Reading the interface of a minibinder against a response regulator receiver protein

Our starting design is a 93-residue helical minibinder that lays its first and third helices against the target, a response regulator receiver protein from Spirosoma. Every structure and binding effect here is computed by a model rather than measured.

Target: MNTLPLFNSTTLPPLVLVLDDDEDDCFLLTHLVNELFSEQVSLVCTTNQADFLAQVASPEQALALIMLDYHLPLTTAEELICYIRAQADLQPVPVVVWSAQATPQQQQACLVNGASDYLAKQTGLGNLSAQLHQVFTRYILPLSGSSYR

Starting design: GLSPGEYEEERREEKRGRREPHAQFLRFLRRFVAAVETGSFEGLIAVLDAMRQNPIDPTLIRIMIRFAERHARDPRLRALALRGLRELYAAAQ

Co-folded model of the target and the binder:
């Protein structure tokens, strides 16, 4: 009865790549997403820019969404968004800024520089799970009329 | 951007604003993950007992069930984990 692990599909789900320097946030996201959304997405959360950029440069994964914390230690979110938008291979990849708190001015600056969305991090696991479901539906498995075309 | 000191202070402020929900989730999830990964029956029993004494978000229980299904290698430990988690889930709703 050893026959079917190969048939269980080796097609990897689309990759969500996160940059968030908080190790606790990355632990939370990794388990929440990879345990509850494993059929829809695969998530990798990097805690520093060097690891993030290494993941971006590693093309074995179908990168479907980038999520950036607004508060980063060595760069601004706007600068990193500009960098991402300058990369031809990354042009079609949505970039969502995801932060616990930001001013309307910070939110607008991200959108003007090419972020696809700006979202406040939810508190509570149910609210966070629902927010992530909405993000993945909109940007990876879009509803009719808002497809990734 | 921010200097390293300004960044660290802003990060601490952000964490203060949302620490309580994440701290509970992280505390139980880390203990559960560690018990499953080390194969510790005593650790598993202890974390399940602690969860029975506290209000538990059903989402946390769902995460733990999926984790045990995928990562608990010892069938006896997996069965204990899933039985305890299903009982907790039923009690939560």

Along the binder's helix 1, Arg11, Lys15, Arg18 and Arg30 meet target aspartates, while Phe25, Leu26 and Leu29 cover the target helix bearing Phe27, Leu28 and His31. Helix 3 reaches the target's Glu35, Leu36 and Leu125. Each design below makes one edit to the baseline, meaning the best binder so far.

Leu60, in helix 3, only grazes target Leu125. Does Leu60Tyr improve binding, or is it a liability?

Prediction: It's a severe liability. The model cannot place this binder reliably, so we have no new contacts to read. Perhaps the bulky ring does not fit at the interface or within the binder's fold.

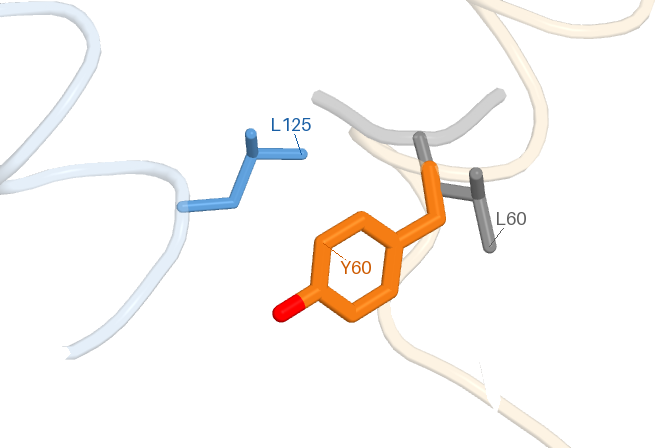
Leu60Tyr beside target Leu125, with the old side chain gray, the new one orange and the target's residues blue. These views use one predicted model apiece and draw its polar contacts as dashes; some don't hold up in repeat predictions, and the text doesn't count them.

Next door, binder Thr59 rests against target Leu125. A quick check on Thr59Gln: gain, loss, or wash?

Prediction: Loss. Glutamine still meets that leucine, but binder Ile63 leaves target His31, even as binder Arg70 adds hydrogen bonds. A long polar side chain may fit here less neatly than compact threonine.

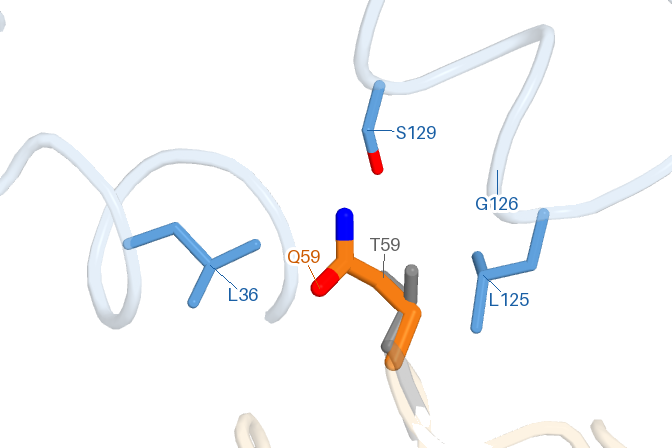
Thr59Gln with target Leu36, Leu125, Gly126 and Ser129.

Arg18, in helix 1, forms a salt bridge with target Asp25 and lies near positively charged target Lys121. How does Arg18Phe compare with the baseline?

Prediction: It probably outperforms it, and we carry it forward. The ring nestles among target Asp25, Leu28, Lys121 and Leu128. Nonpolar packing and relief from charge repulsion likely outweigh the lost salt bridge.

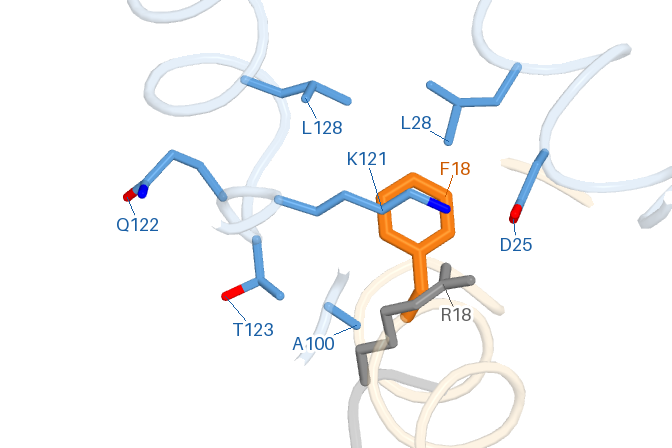
Arg18Phe with target residues including Asp25, Leu28, Lys121 and Leu128.

Farther along helix 1, Arg30 pairs with target Asp24 and leans on target Phe27. In your view, does Arg30Glu make the binder stick better?

Prediction: No, it makes binding worse. Glutamate keeps the phenylalanine contact, and binder Val33 reaches target His31, but the salt bridge is gone. A negative charge is probably unwelcome beside this acidic stretch.

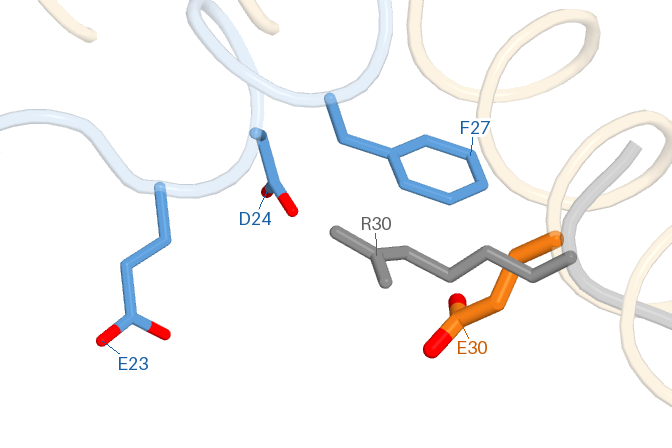
Arg30Glu with target Glu23, Asp24 and Phe27.

Ile63, in helix 3, sits among target His31, Leu32, Glu35 and Leu36. Is Ile63Tyr an improvement or a liability?

Prediction: A major liability. No trustworthy bound arrangement emerges. We can only infer that a space suited to isoleucine cannot take a long, rigid ring with a polar tip.

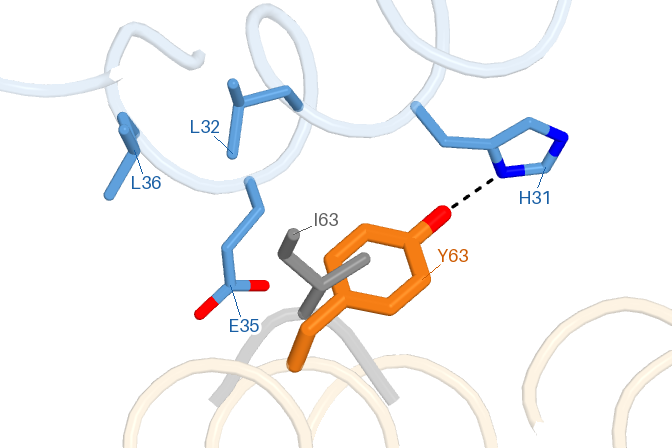
Ile63Tyr with target His31, Leu32, Glu35 and Leu36.

Arg70, also in helix 3, makes a salt bridge to target Glu35 and hydrogen bonds to the target's Ser38 and Asn34 backbone. What about Arg70Ile: gain, loss, or wash?

Prediction: Loss. Isoleucine merely brushes target Glu35, and elsewhere binder Arg19 loses its salt bridge to target Asp24. The likely trouble is that a hydrocarbon side chain cannot replace arginine's polar bonds.

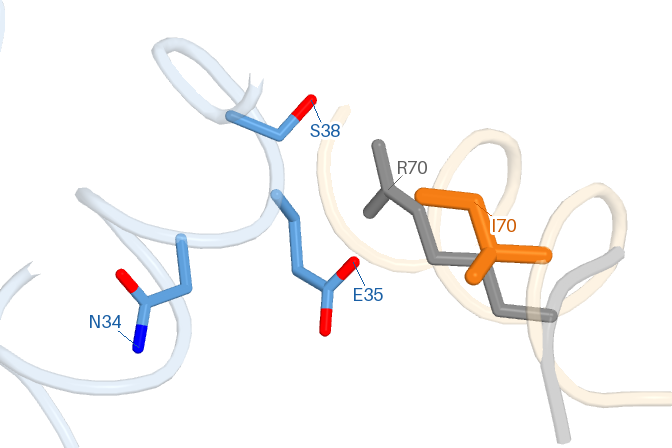
Arg70Ile with target Asn34, Glu35 and Ser38.

The baseline thus keeps Arg70 and its links to target Asn34, Glu35 and Ser38. How would you rate Arg70Met against it?

Prediction: It probably underperforms. Methionine is longer and more flexible than isoleucine, yet only skims target Glu35 and Ser38. Together, these designs suggest that charge and hydrogen bonding matter here, beyond reach alone.

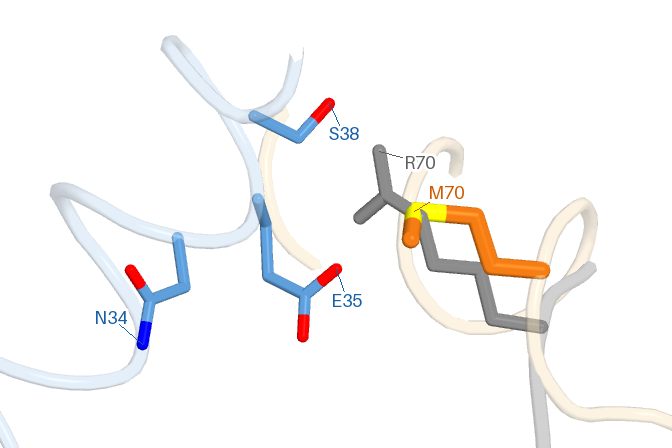
Arg70Met with target Asn34, Glu35 and Ser38.

Back in helix 1, Phe18 contacts target Asp25, Leu28, Lys121 and Leu128. Does Phe18Tyr help the binder hold on?

Prediction: No, binding stays roughly where it was, and phenylalanine remains. Tyrosine lies against target Ala100, Lys121 and Thr123, away from the leucines. An aromatic ring can apparently settle here in more than one way.

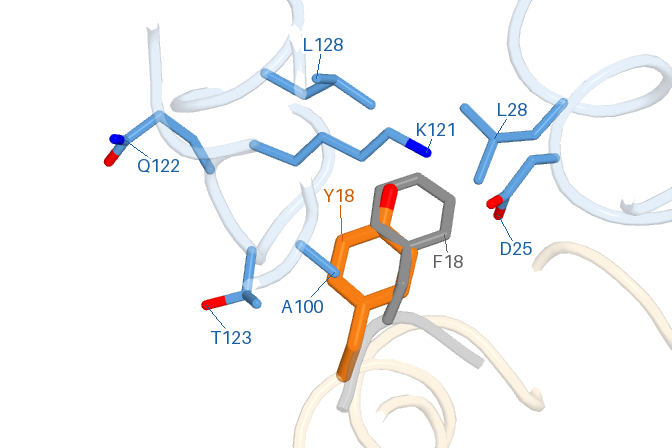
Phe18Tyr with target residues including Leu28, Ala100, Lys121, Thr123 and Leu128.

In the baseline, Lys15 of helix 1 forms a salt bridge with target Asp21. Does Lys15Asn improve binding, or is it a liability?

Prediction: Neither; it's neutral, so lysine stays. Asparagine gives up the bridge and hardly reaches target Asp22, while binder Tyr7 picks up a hydrogen bond to target Asp21. That rearrangement may compensate, or the bridge may be worth little.

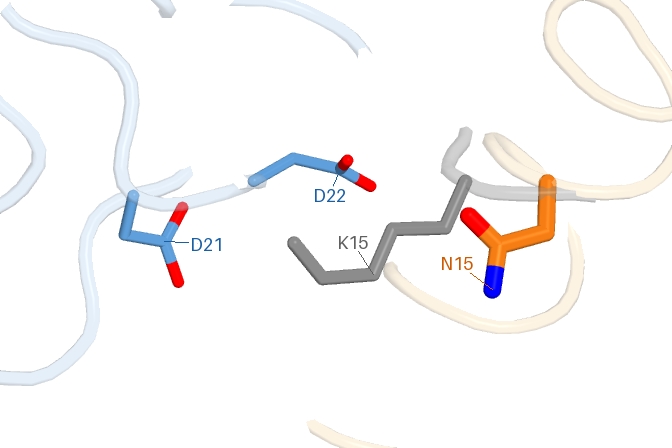
Lys15Asn with target Asp21 and Asp22.

Return to Thr59 in helix 3, still resting on target Leu125. Your quick call on Thr59Ser: gain, loss, or wash?

Prediction: A large loss. Serine still contacts that leucine, so the contacts do not explain the drop. Since glutamine also falls short, threonine's branched shape, with a methyl group close to the backbone, may be what counts.

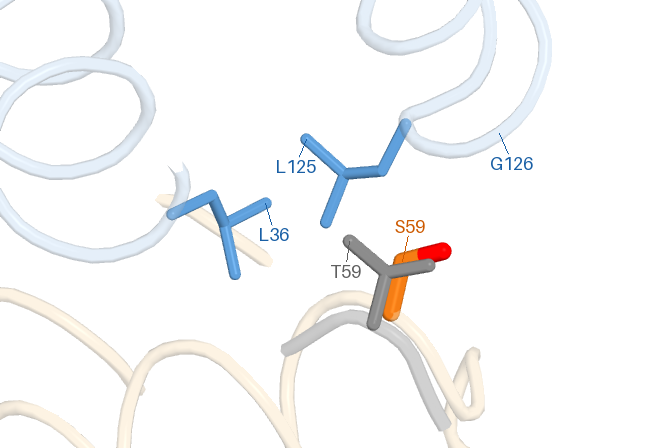
Thr59Ser with target Leu36, Leu125 and Gly126.

Glu10, early in helix 1, lies against target His71 and hydrogen bonds to it and to target Gln106. How does Glu10His stand against the baseline?

Prediction: It probably matches it, and we keep glutamate. Histidine finds no lasting partner on the target. Perhaps the original hydrogen bonds add little because water can satisfy the same groups.

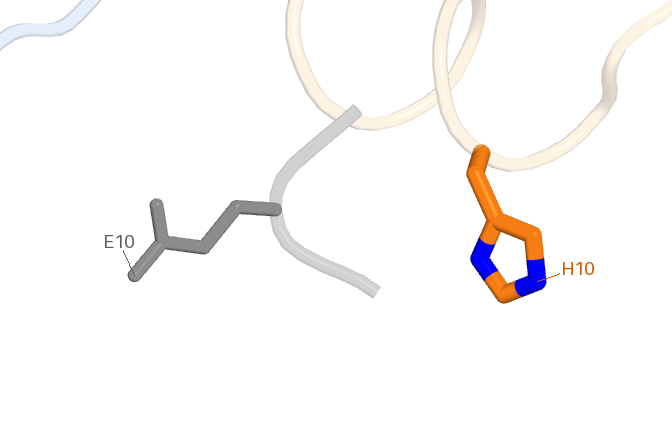
Glu10His, with the old binder overlaid on the new pose and no target residue near enough to draw.

A turn earlier, binder Tyr7 touches target His71 and Thr76 and hydrogen bonds to the target backbone at Leu72 and Thr75. Would you expect Tyr7Arg to stick better?

Prediction: No, binding is about the same, and tyrosine stays. Arginine makes only glancing contact with target His71 and Thr76. This end of the helix seems to contribute less than its contacts suggest.

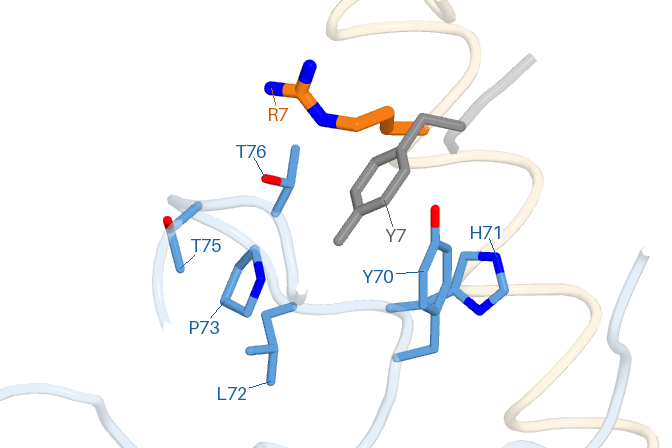
Tyr7Arg with target residues including His71, Leu72, Thr75 and Thr76.

Glu14, in helix 1, sits near target Asp69, touches target Ala100, and hydrogen bonds to that alanine's backbone and to target His71. Does Glu14Ala help binding or hinder it?

Prediction: It improves binding and joins the baseline. Alanine lightly touches target His71, Ala100 and Gln101, while binder His22 and Val33 gain packing against target Leu125 and His31, respectively. Removing a negative charge near the aspartate plausibly more than repays the lost hydrogen bonds.

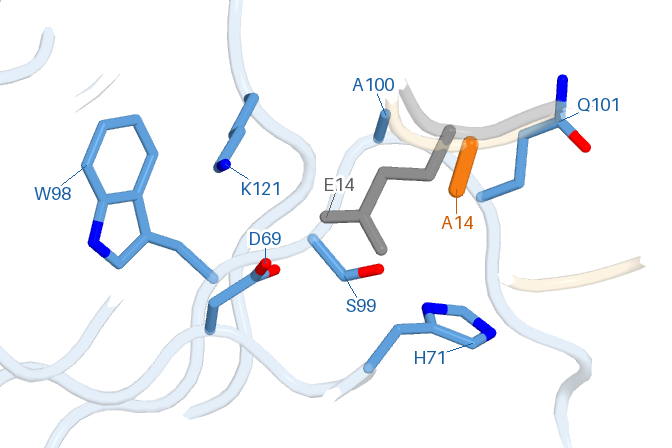
Glu14Ala with target residues including Asp69, His71, Ala100 and Gln101.

In this baseline, Leu26 of helix 1 lies against target Asp24. Is Leu26Val a gain, a loss, or a wash?

Prediction: A gain, and we carry it forward. Valine meets target Asp24 and Leu28. Binder Asp57 and Leu60 gain contacts with target Leu125, although binder Phe18 and Phe25 let go of target Leu28. The shorter side chain may let the whole binder seat itself a little differently.

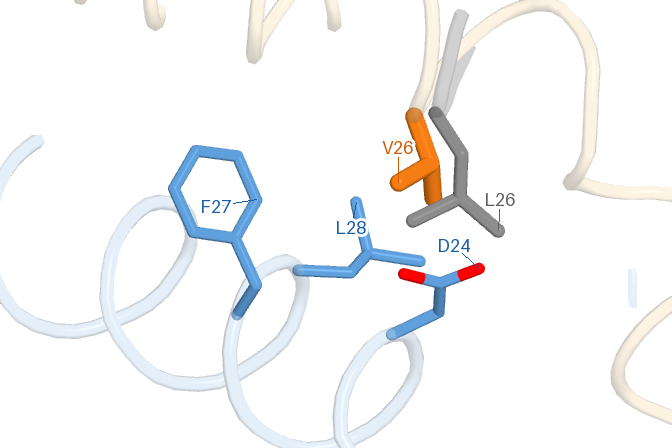
Leu26Val with target Asp24, Phe27 and Leu28.

Arg62, in helix 3, leans on target Leu36. How does Arg62Leu measure up to the baseline?

Prediction: It probably comes out level, so arginine stays. The new leucine scarcely reaches its neighbor on the target. Being hydrophobic presumably earns little without close packing.

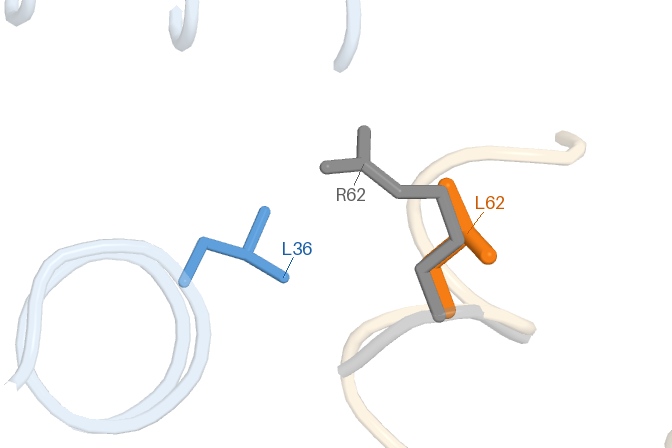
Arg62Leu with target Leu36.

Pro21, within helix 1, touches target Thr123. What is your view: does Pro21Ala tighten binding?

Prediction: No, binding stays roughly unchanged, and we retain proline. Alanine keeps the same contact. It usually suits a helix better than proline, but either small side chain seems adequate here.

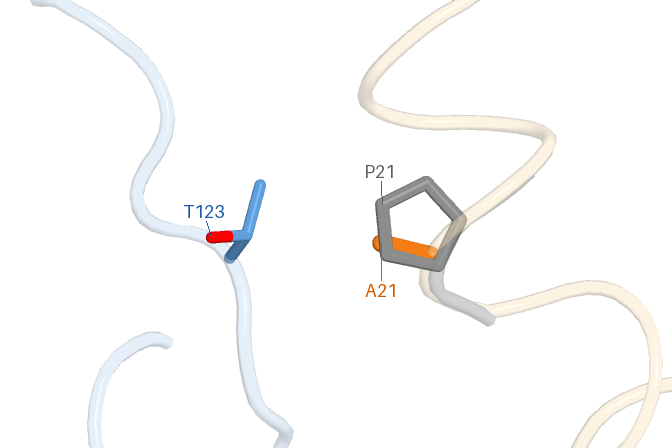
Pro21Ala with target Thr123.

Phe18 in helix 1 now rests against target Asp25, Lys121 and Leu128. Does Phe18Leu improve binding, or is it a liability?

Prediction: It's a liability. Leucine contacts target Ala100 and Lys121, and binder His22 loses its hold on target Thr123 and Gly124. Tyrosine makes a similar change of partners in an earlier baseline at no clear cost, so the broad aromatic ring probably matters more than any single contact.

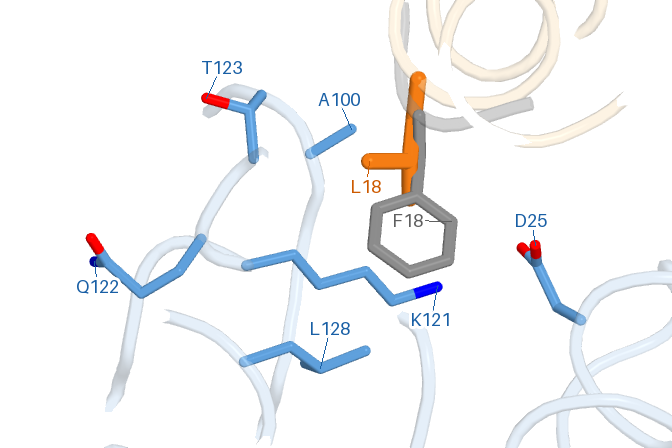
Phe18Leu with target residues including Asp25, Ala100, Lys121 and Leu128.

The best design of the series is Glu14Ala/Arg18Phe/Leu26Val. Its predicted binding is far better than that of the starting design, and its interface is modelled with confidence.

Final design: GLSPGEYEEERREAKRGFREPHAQFVRFLRRFVAAVETGSFEGLIAVLDAMRQNPIDPTLIRIMIRFAERHARDPRLRALALRGLRELYAAAQ

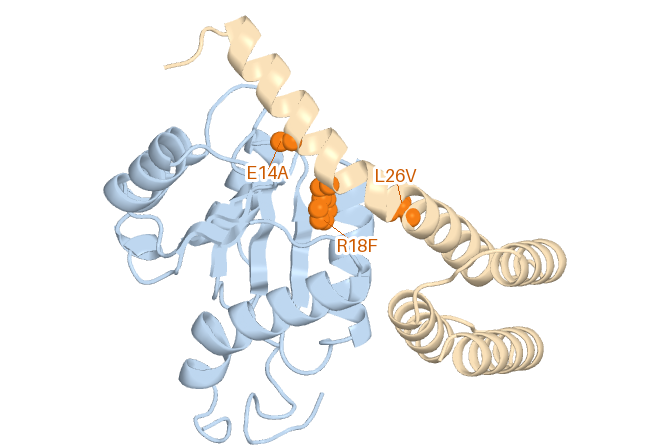
The final complex, with the target pale blue, the binder pale orange and the side chains of Glu14Ala/Arg18Phe/Leu26Val as orange spheres.

So what does this target want from a binder? On helix 1, the predictions favor an aromatic ring at position 18 against target Lys121, small uncharged alanine at 14, and compact valine at 26 against target Asp24 and Leu28. On helix 3, they favor threonine at 59 and leucine at 60 beside target Leu125, and isoleucine at 63 against the target helix running through His31 and Leu36. They also favor arginines at binder positions 30 and 70, paired with target Asp24 and Glu35. Binder positions 7, 10, 15, 21 and 62 look more forgiving, though each is tested with only one replacement.

The predictions argue against tyrosine at binder position 60 or 63, trading the branched threonine at 59 for serine or glutamine, losing the ring at 18, and making position 70 nonpolar. They also suggest checking a charged side chain's neighbors: glutamate at binder position 14 or 30 faces target acids, and arginine at 18 faces a target lysine, and all are best avoided.